Edits to a minibinder against a 2Fe-2S ferredoxin-type protein

The target was a 2Fe-2S ferredoxin-type domain-containing protein from Ecdysozoa.

Target sequence: MYSFYTFRVEVTFVRANGERVKAKGKIGDSLLDVIVNNNIDFEGFGACEGTLTCSTCHLIFAKPDYDRLPEKPSDEELDMLDLAYELTDTSRLGCQITLSKDLQGLEVRVPATINDARS

Starting binder sequence: GLSRREQILRRIILAYEEFRAMMRLRARKFAAFVRRQLARGRVFGSAEYRYARRRFVRFVERTTRRFRAFLRRKLRELLQ

Backbone model:
Amino acid sequence: MYSFYTFRVEVTFVRANGERVKAKGKIGDSLLDVIVNNNIDFEGFGACEGTLTCSTCHLIFAKPDYDRLPEKPSDEELDMLDLAYELTDTSRLGCQITLSKDLQGLEVRVPATINDARS
Amino acid sequence: GLSRREQILRRIILAYEEFRAMMRLRARKFAAFVRRQLARGRVFGSAEYRYARRRFVRFVERTTRRFRAFLRRKLRELLQ
Repeated sequence: MYSFYTFRVEVTFVRANGERVKAKGKIGDSLLDVIVNNNIDFEGFGACEGTLTCSTCHLIFAKPDYDRLPEKPSDEELDMLDLAYELTDTSRLGCQITLSKDLQGLEVRVPATINDARS
Repeated sequence: GLSRREQILRRIILAYEEFRAMMRLRARKFAAFVRRQLARGRVFGSAEYRYARRRFVRFVERTTRRFRAFLRRKLRELLQ
């Protein structure tokens, strides 16, 4: 019954153009870890490598998926998230969200305009 | 492809540019708040101003500290 490798969680990242990218991560990975470990190229995403010195890991959830997230964002995440381009009520920084088995099948949108706010 | 050293340097440059952008945006939001207070005839000693200033200073200090830690980590990687 018990296995060291059976707990992989699948997440779908939806690009701004509607393309759906499925990826698997381990329990304990952040959503940024999933993107990096699966070599998914979201241009400019996660520039600060999860150190909360940027908002480039901004992800947007539909309300049902947002409500599945187990922890509320910290004050530090909220302060940085406040600076994200096209912020929504269901936005989070992906480096601050840790996979668990309860997040199997999670769907999240990747905003198109991470870099446009600065040009 | 990029060499390991070039990848690390590229990550440092990208993270620095984002750090600067976040600092600039936070400063712009604080400056806009100050302009609104002055237009309403309020003084810099108000509780609203003091709270906003404290929050701004805290953001700058914490974000700078985190970026310095990131940079130290990346520089160690370059030496490996």

All structures and binding outcomes described here came from computation, not experiment.

1. The edits L14E and R66K, made to the starting binder as the reference, gave a much poorer predicted binder. On the binder's second helix, R66 had packed against target L52 and hydrogen-bonded to its backbone, whereas K66 formed a salt bridge with target E76 instead. On the first helix, L14 had only grazed target A47, and E14 made similarly faint contact with A47 and R118. Binder R11 also lost its hydrogen bond to A47. Lysine lacks arginine's broad hydrogen-bonding head, and glutamate is costly to shield from water, so either edit may have been responsible.

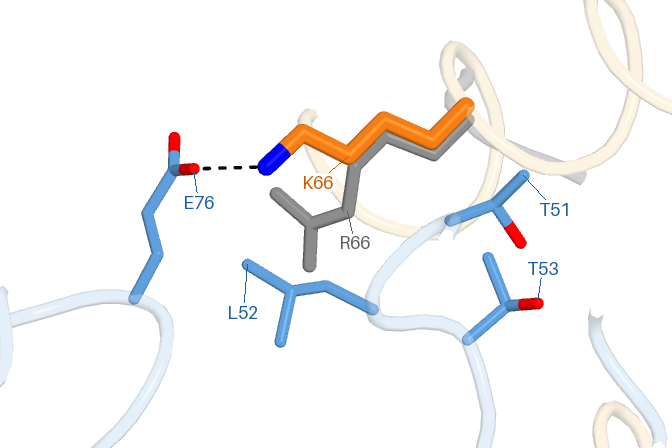
R66K near target T51, L52, T53 and E76, with the old side chain in gray, the new one in orange and target residues in blue. The close-ups each come from a single predicted structure, whose polar contacts are dashed; the text follows the consensus of the predictions, so the two can differ.

2. With R11V and F59Q, predicted binding was far weaker, and the binder could not be placed reliably on the target. Binder R11 had formed a salt bridge with target E49 and hydrogen bonds to the backbone of G46 and A47, none of which a valine side chain can supply. Binder F59, on the second helix, had rested against D79, M80 and L83 of a target helix, a partly nonpolar surface probably less suited to glutamine.

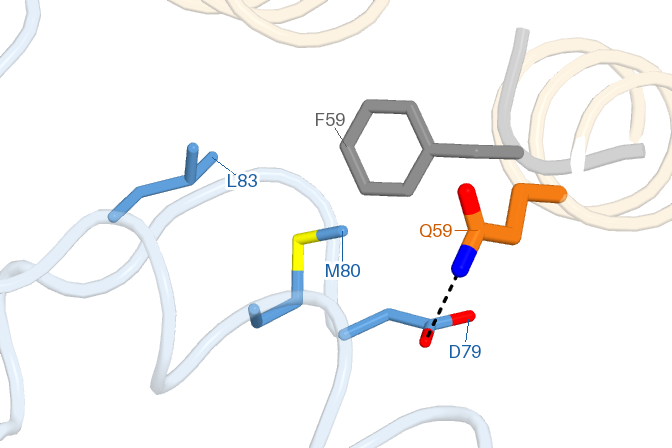
F59Q beside target D79, M80 and L83.

3. F59L alone made a much poorer predicted binder, with no dependable bound arrangement. Leucine preserved the hydrophobic character of the position, so the result suggested that the size and flat face of phenylalanine were needed to cover target D79, M80 and L83.

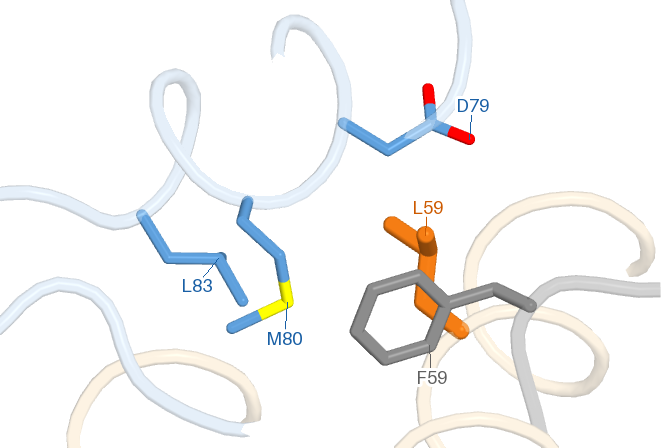
F59L with target D79, M80 and L83.

4. The design carrying R11Y and E18G had far weaker predicted binding and an uncertain position on the target. Tyrosine could not reproduce the charge pairing of binder R11 with target E49. Glycine removed the side chain with which binder E18 had packed on target C54 and T56 and paired with R118, and may also have loosened the first helix. The two effects could not be separated.

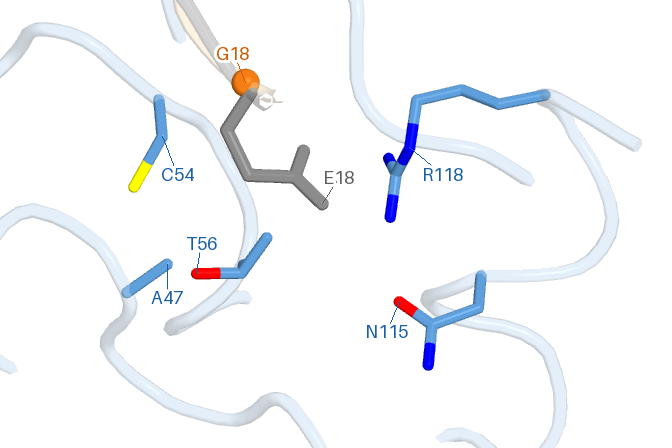
E18G, laid onto the earlier design's pose, with target A47, C54, T56, N115 and R118.

5. L25I, on the first helix, weakened predicted binding greatly. Binder L25 had packed against target L83, while I25 only brushed L83, D116 and R118, and binder R11 lost its hydrogen bond to target A47. Isoleucine is the same size as leucine but branches nearer the backbone, which probably spoiled the fit against L83.

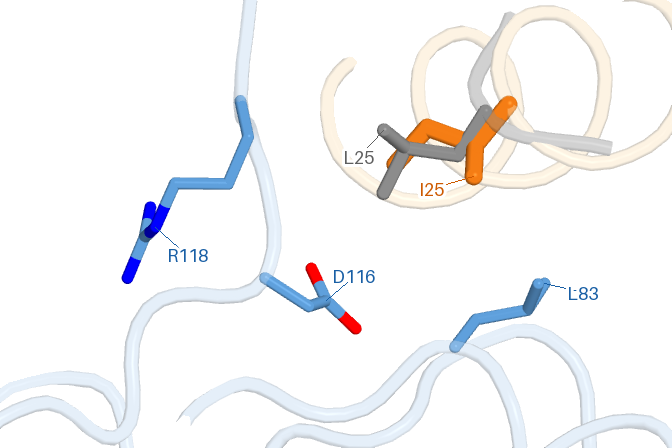
L25I among target L83, D116 and R118.

6. Combining E18P with R26L produced a much poorer predicted binder, for which no convincing complex emerged. Proline lacks a backbone amide hydrogen and probably disturbed the first helix where binder E18 had met target C54 and T56. Further along that helix, R26 had hydrogen-bonded to the backbone of target D79, paired with D82 and packed on L83. Leucine could at best have replaced the packing.

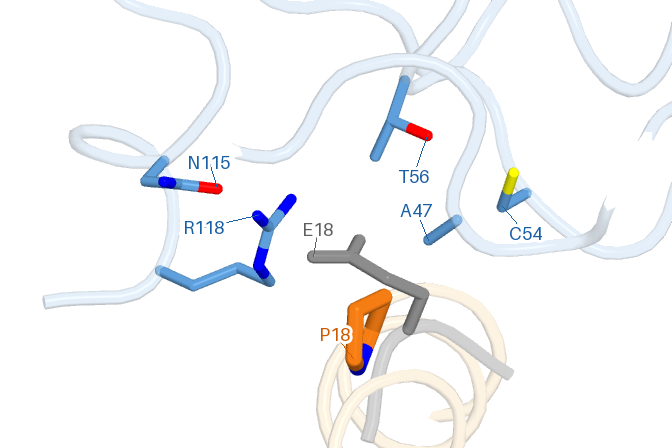
E18P, superimposed on the earlier design's pose, with target A47, C54, T56, N115 and R118.

7. After A21Q and L25F, predicted binding was much weaker, and the binding geometry was unresolved. Binder A21 had made no lasting contact with the target, while L25, one turn away, had packed on target L83. The larger ring may have fitted that site poorly, although a contribution from glutamine could not be excluded.

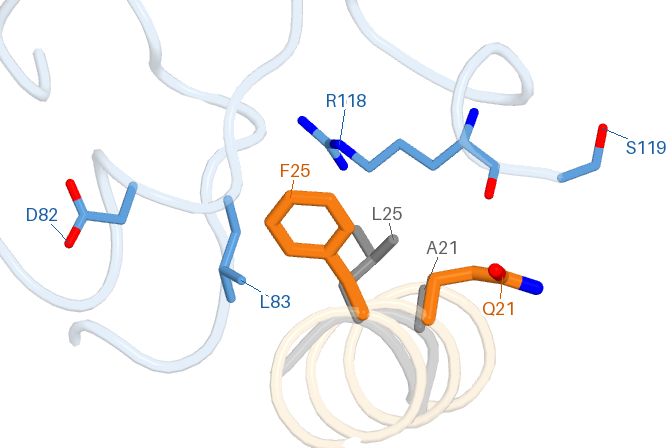
L25F and A21Q with target D82, L83, R118 and S119.

8. M23Q gave a better predicted binder, which became the reference. Neither methionine nor glutamine at this first-helix position touched the target consistently, and the change noted elsewhere was a loss of packing between binder T63 and target T53. The contacts therefore did not explain the improvement.

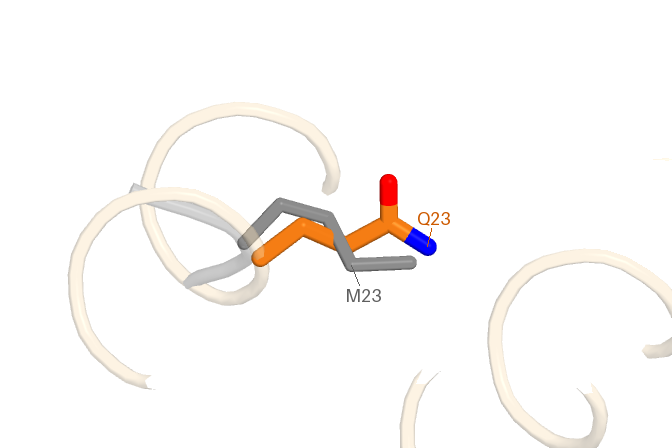
M23Q, with no target residue close enough to be drawn.

9. L14I and L25M together left predicted binding far weaker than that of the new reference, with no reliable placement of the binder. Binder L14 had scarcely reached target A47, whereas L25 had packed on target L83. As in designs 5 and 7, another hydrophobic residue at position 25 accompanied a large decline, suggesting a need for leucine's shape, though L14I may have shared the blame.

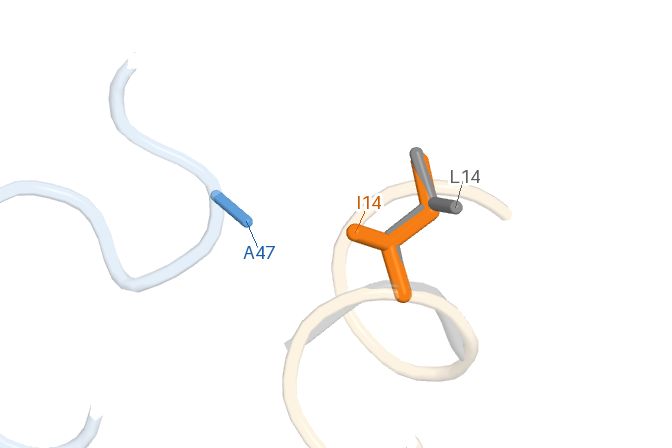
L14I, laid onto the earlier design's pose, near target A47.

10. The single edit R55Y yielded a much poorer predicted binder, whose orientation on the target was uncertain. Binder R55, on the second helix, had formed a salt bridge with target D79. Tyrosine is long and can donate a hydrogen bond, but it lacks the positive charge that this aspartate appeared to require.

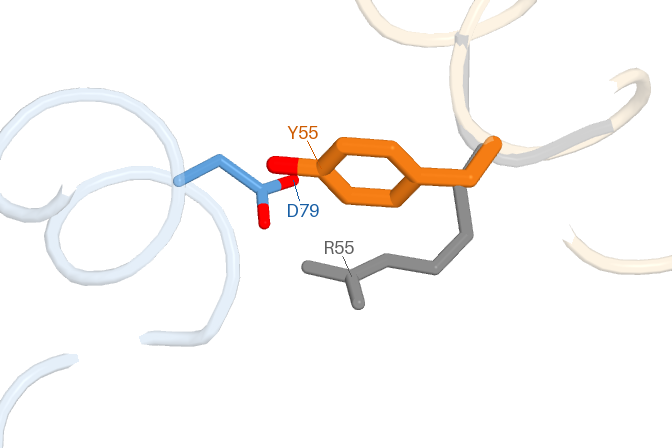
R55Y, placed on the earlier design's pose, beside target D79.

11. R40A left predicted binding essentially unchanged and was not retained. Neither residue at this first-helix position had a steady contact with the target, so this arginine, unlike R55, seemed dispensable.

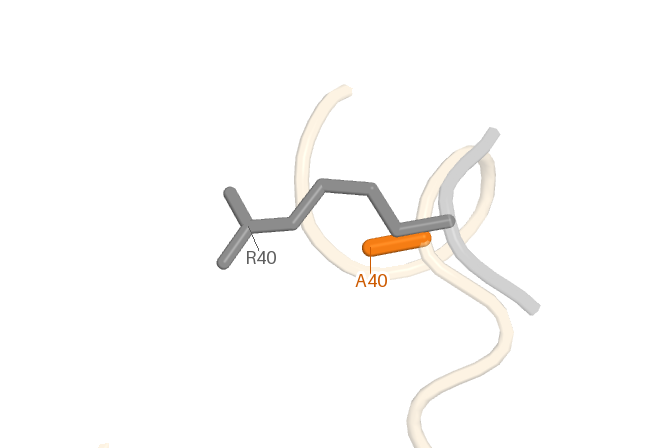
R40A, with no target residue near enough to be shown.

12. With T63L, on the second helix, predicted binding became far weaker. Binder T63 had lain in light contact with target L52, T53 and M80, and leucine packed more fully on T53. The added packing did not account for the decline, but the bulkier side chain may have kept neighbouring residues from seating properly.

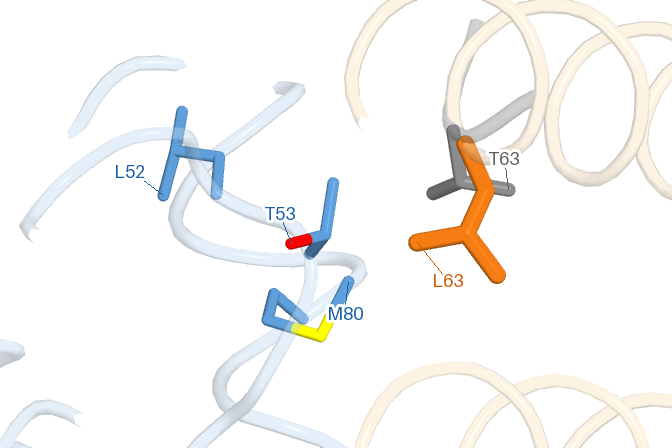
T63L near target L52, T53 and M80.

13. The pair E18S and R28E made a poorer predicted binder. In this reference, binder E18 packed on target C54 and T56 without its earlier salt bridge, and the shorter serine only skimmed T53, C54 and T56. Binder R28 had lightly touched target R118 and S119, while E28 made no persistent contact. Lost reach at position 18 was a plausible cause, but the charge reversal was not tested separately.

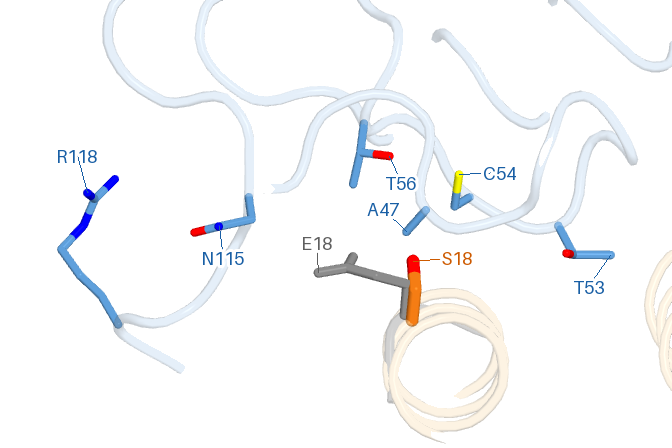
E18S with target A47, T53, C54, T56, N115 and R118.

14. K29M with F67Y was about as good a predicted binder as the reference, and neither edit was kept. Binder K29 had packed on target L83, and methionine made only glancing contact with D82 and L83. On the second helix, Y67 grazed target T53 just as F67 had. Binder E18 also came close to target D116, a like charge, but these shifts had little net effect.

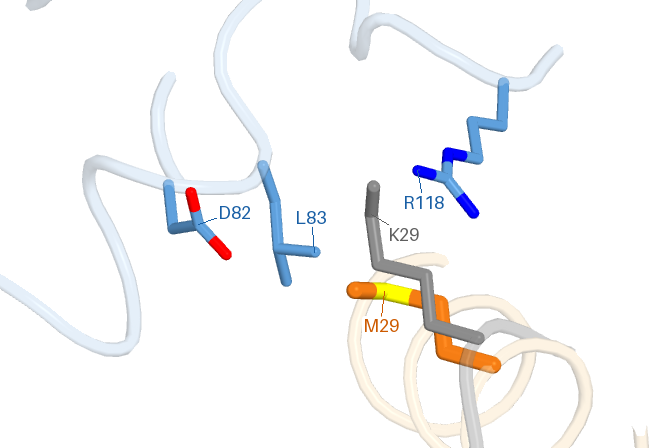
K29M near target D82, L83 and R118.

15. E18Q and R62F strengthened predicted binding, and both entered the reference. Binder Q18 kept the packing on target C54 and T56 while shedding a negative charge, which may have suited a site near target D116. On the second helix, R62 had packed on and paired with target E76, whereas F62 packed on both E76 and L52. Binder R66 gave up its packing on L52 and a salt bridge to E76 that it had made in the preceding reference. Nonpolar coverage of L52 may have outweighed the lost charge pairs, but neither edit could be credited alone.

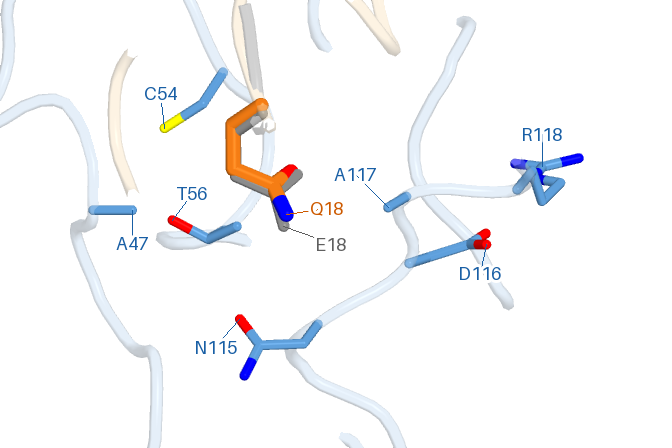
E18Q with target A47, C54, T56, N115, D116, A117 and R118.

16. R55E resulted in far weaker predicted binding. The salt bridge from binder R55 to target D79 gave way to two negative charges in close proximity. Together with design 10, this pointed to a need for positive charge opposite D79.

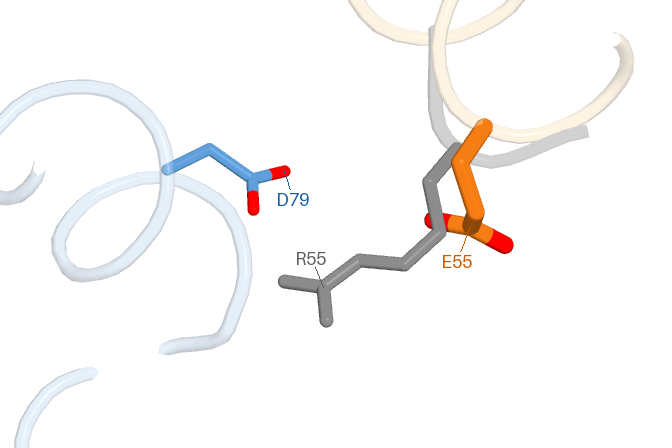
R55E beside target D79.

17. L71F made no appreciable difference to predicted binding and was set aside. Neither leucine nor phenylalanine at this second-helix position engaged the target steadily, so the larger ring added nothing evident to the interface.

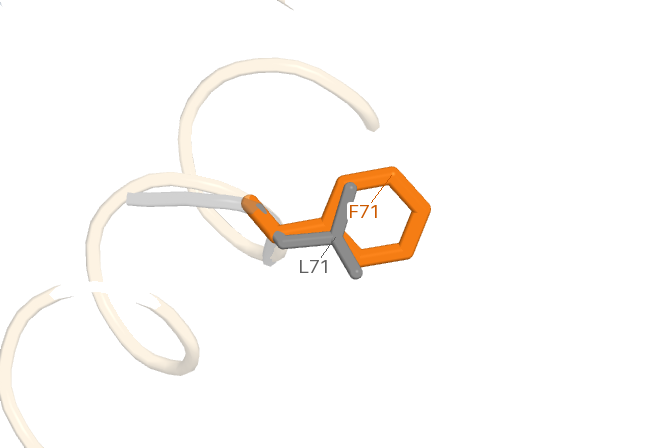
L71F, with no target residue close enough to appear.

18. A21L produced a better predicted binder and was carried forward. Binder A21, which by then packed on target A117, was replaced by a leucine that packed on D116 in the same loop. Elsewhere, binder K29 gained a salt bridge with target D82, and binder F70 gained packing on target C48. The longer side chain may have helped to settle the binder against the target, with effects beyond its own contact.

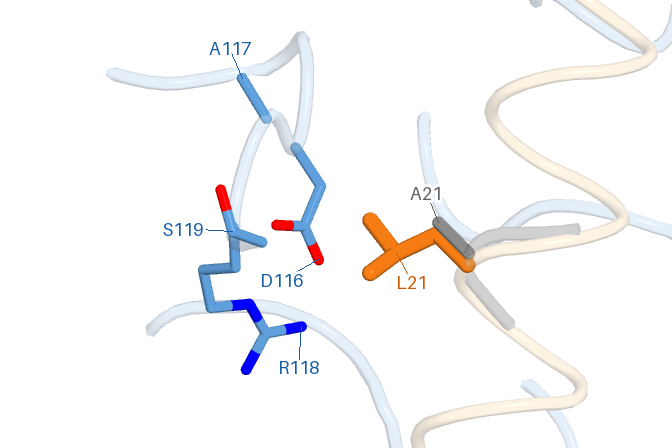
A21L with target D116, A117, R118 and S119.

The best design overall was design 18, which carried E18Q, A21L, M23Q and R62F. It was a far better predicted binder than the starting sequence, and its interface was modelled with confidence.

Final binder sequence: GLSRREQILRRIILAYEQFRLMQRLRARKFAAFVRRQLARGRVFGSAEYRYARRRFVRFVEFTTRRFRAFLRRKLRELLQ

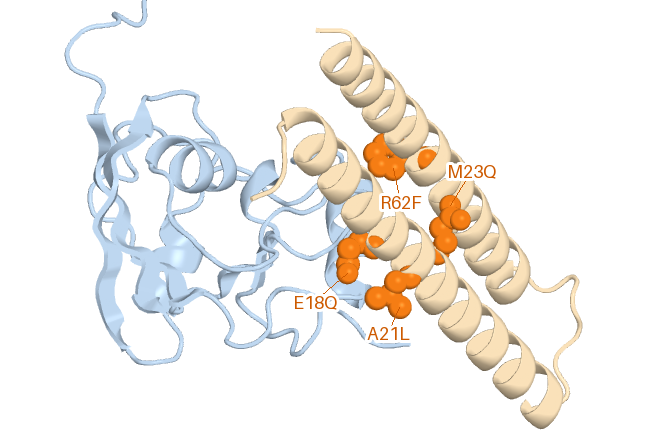
The whole final complex, with the target in pale blue, the binder in pale orange and the side chains that differ from the start as orange spheres.

For this target, the predictions favoured nonpolar packing flanked by positive charges. Against the target helix bearing D79, M80 and L83, the preferred binder presented M22 and the aromatic F59, with R55 paired to D79 and R26 and K29 to D82. Along the target loop from C48 to T56, it used the rings of F19, F62 and F70, a long neutral Q18 and a backbone hydrogen bond from R66, while R11 and K74 paired with target E49. Binder L21 and R24 engaged target D116 and R118. Several of these residues, including M22, F70 and K74, were never varied, so their importance rested on modelled contacts alone.

The predictions most clearly disfavoured removing or reversing the charge at binder position 55, exchanging F59 for leucine, enlarging T63 to leucine, and replacing L25, even though L25 was not among the firm contacts of the final model. Paired edits also suggested keeping R11, R26 and R66 and avoiding glycine, proline or serine at position 18. Similar side chains were often not interchangeable, and the predictions favoured a close match of shape and charge over simply adding contact.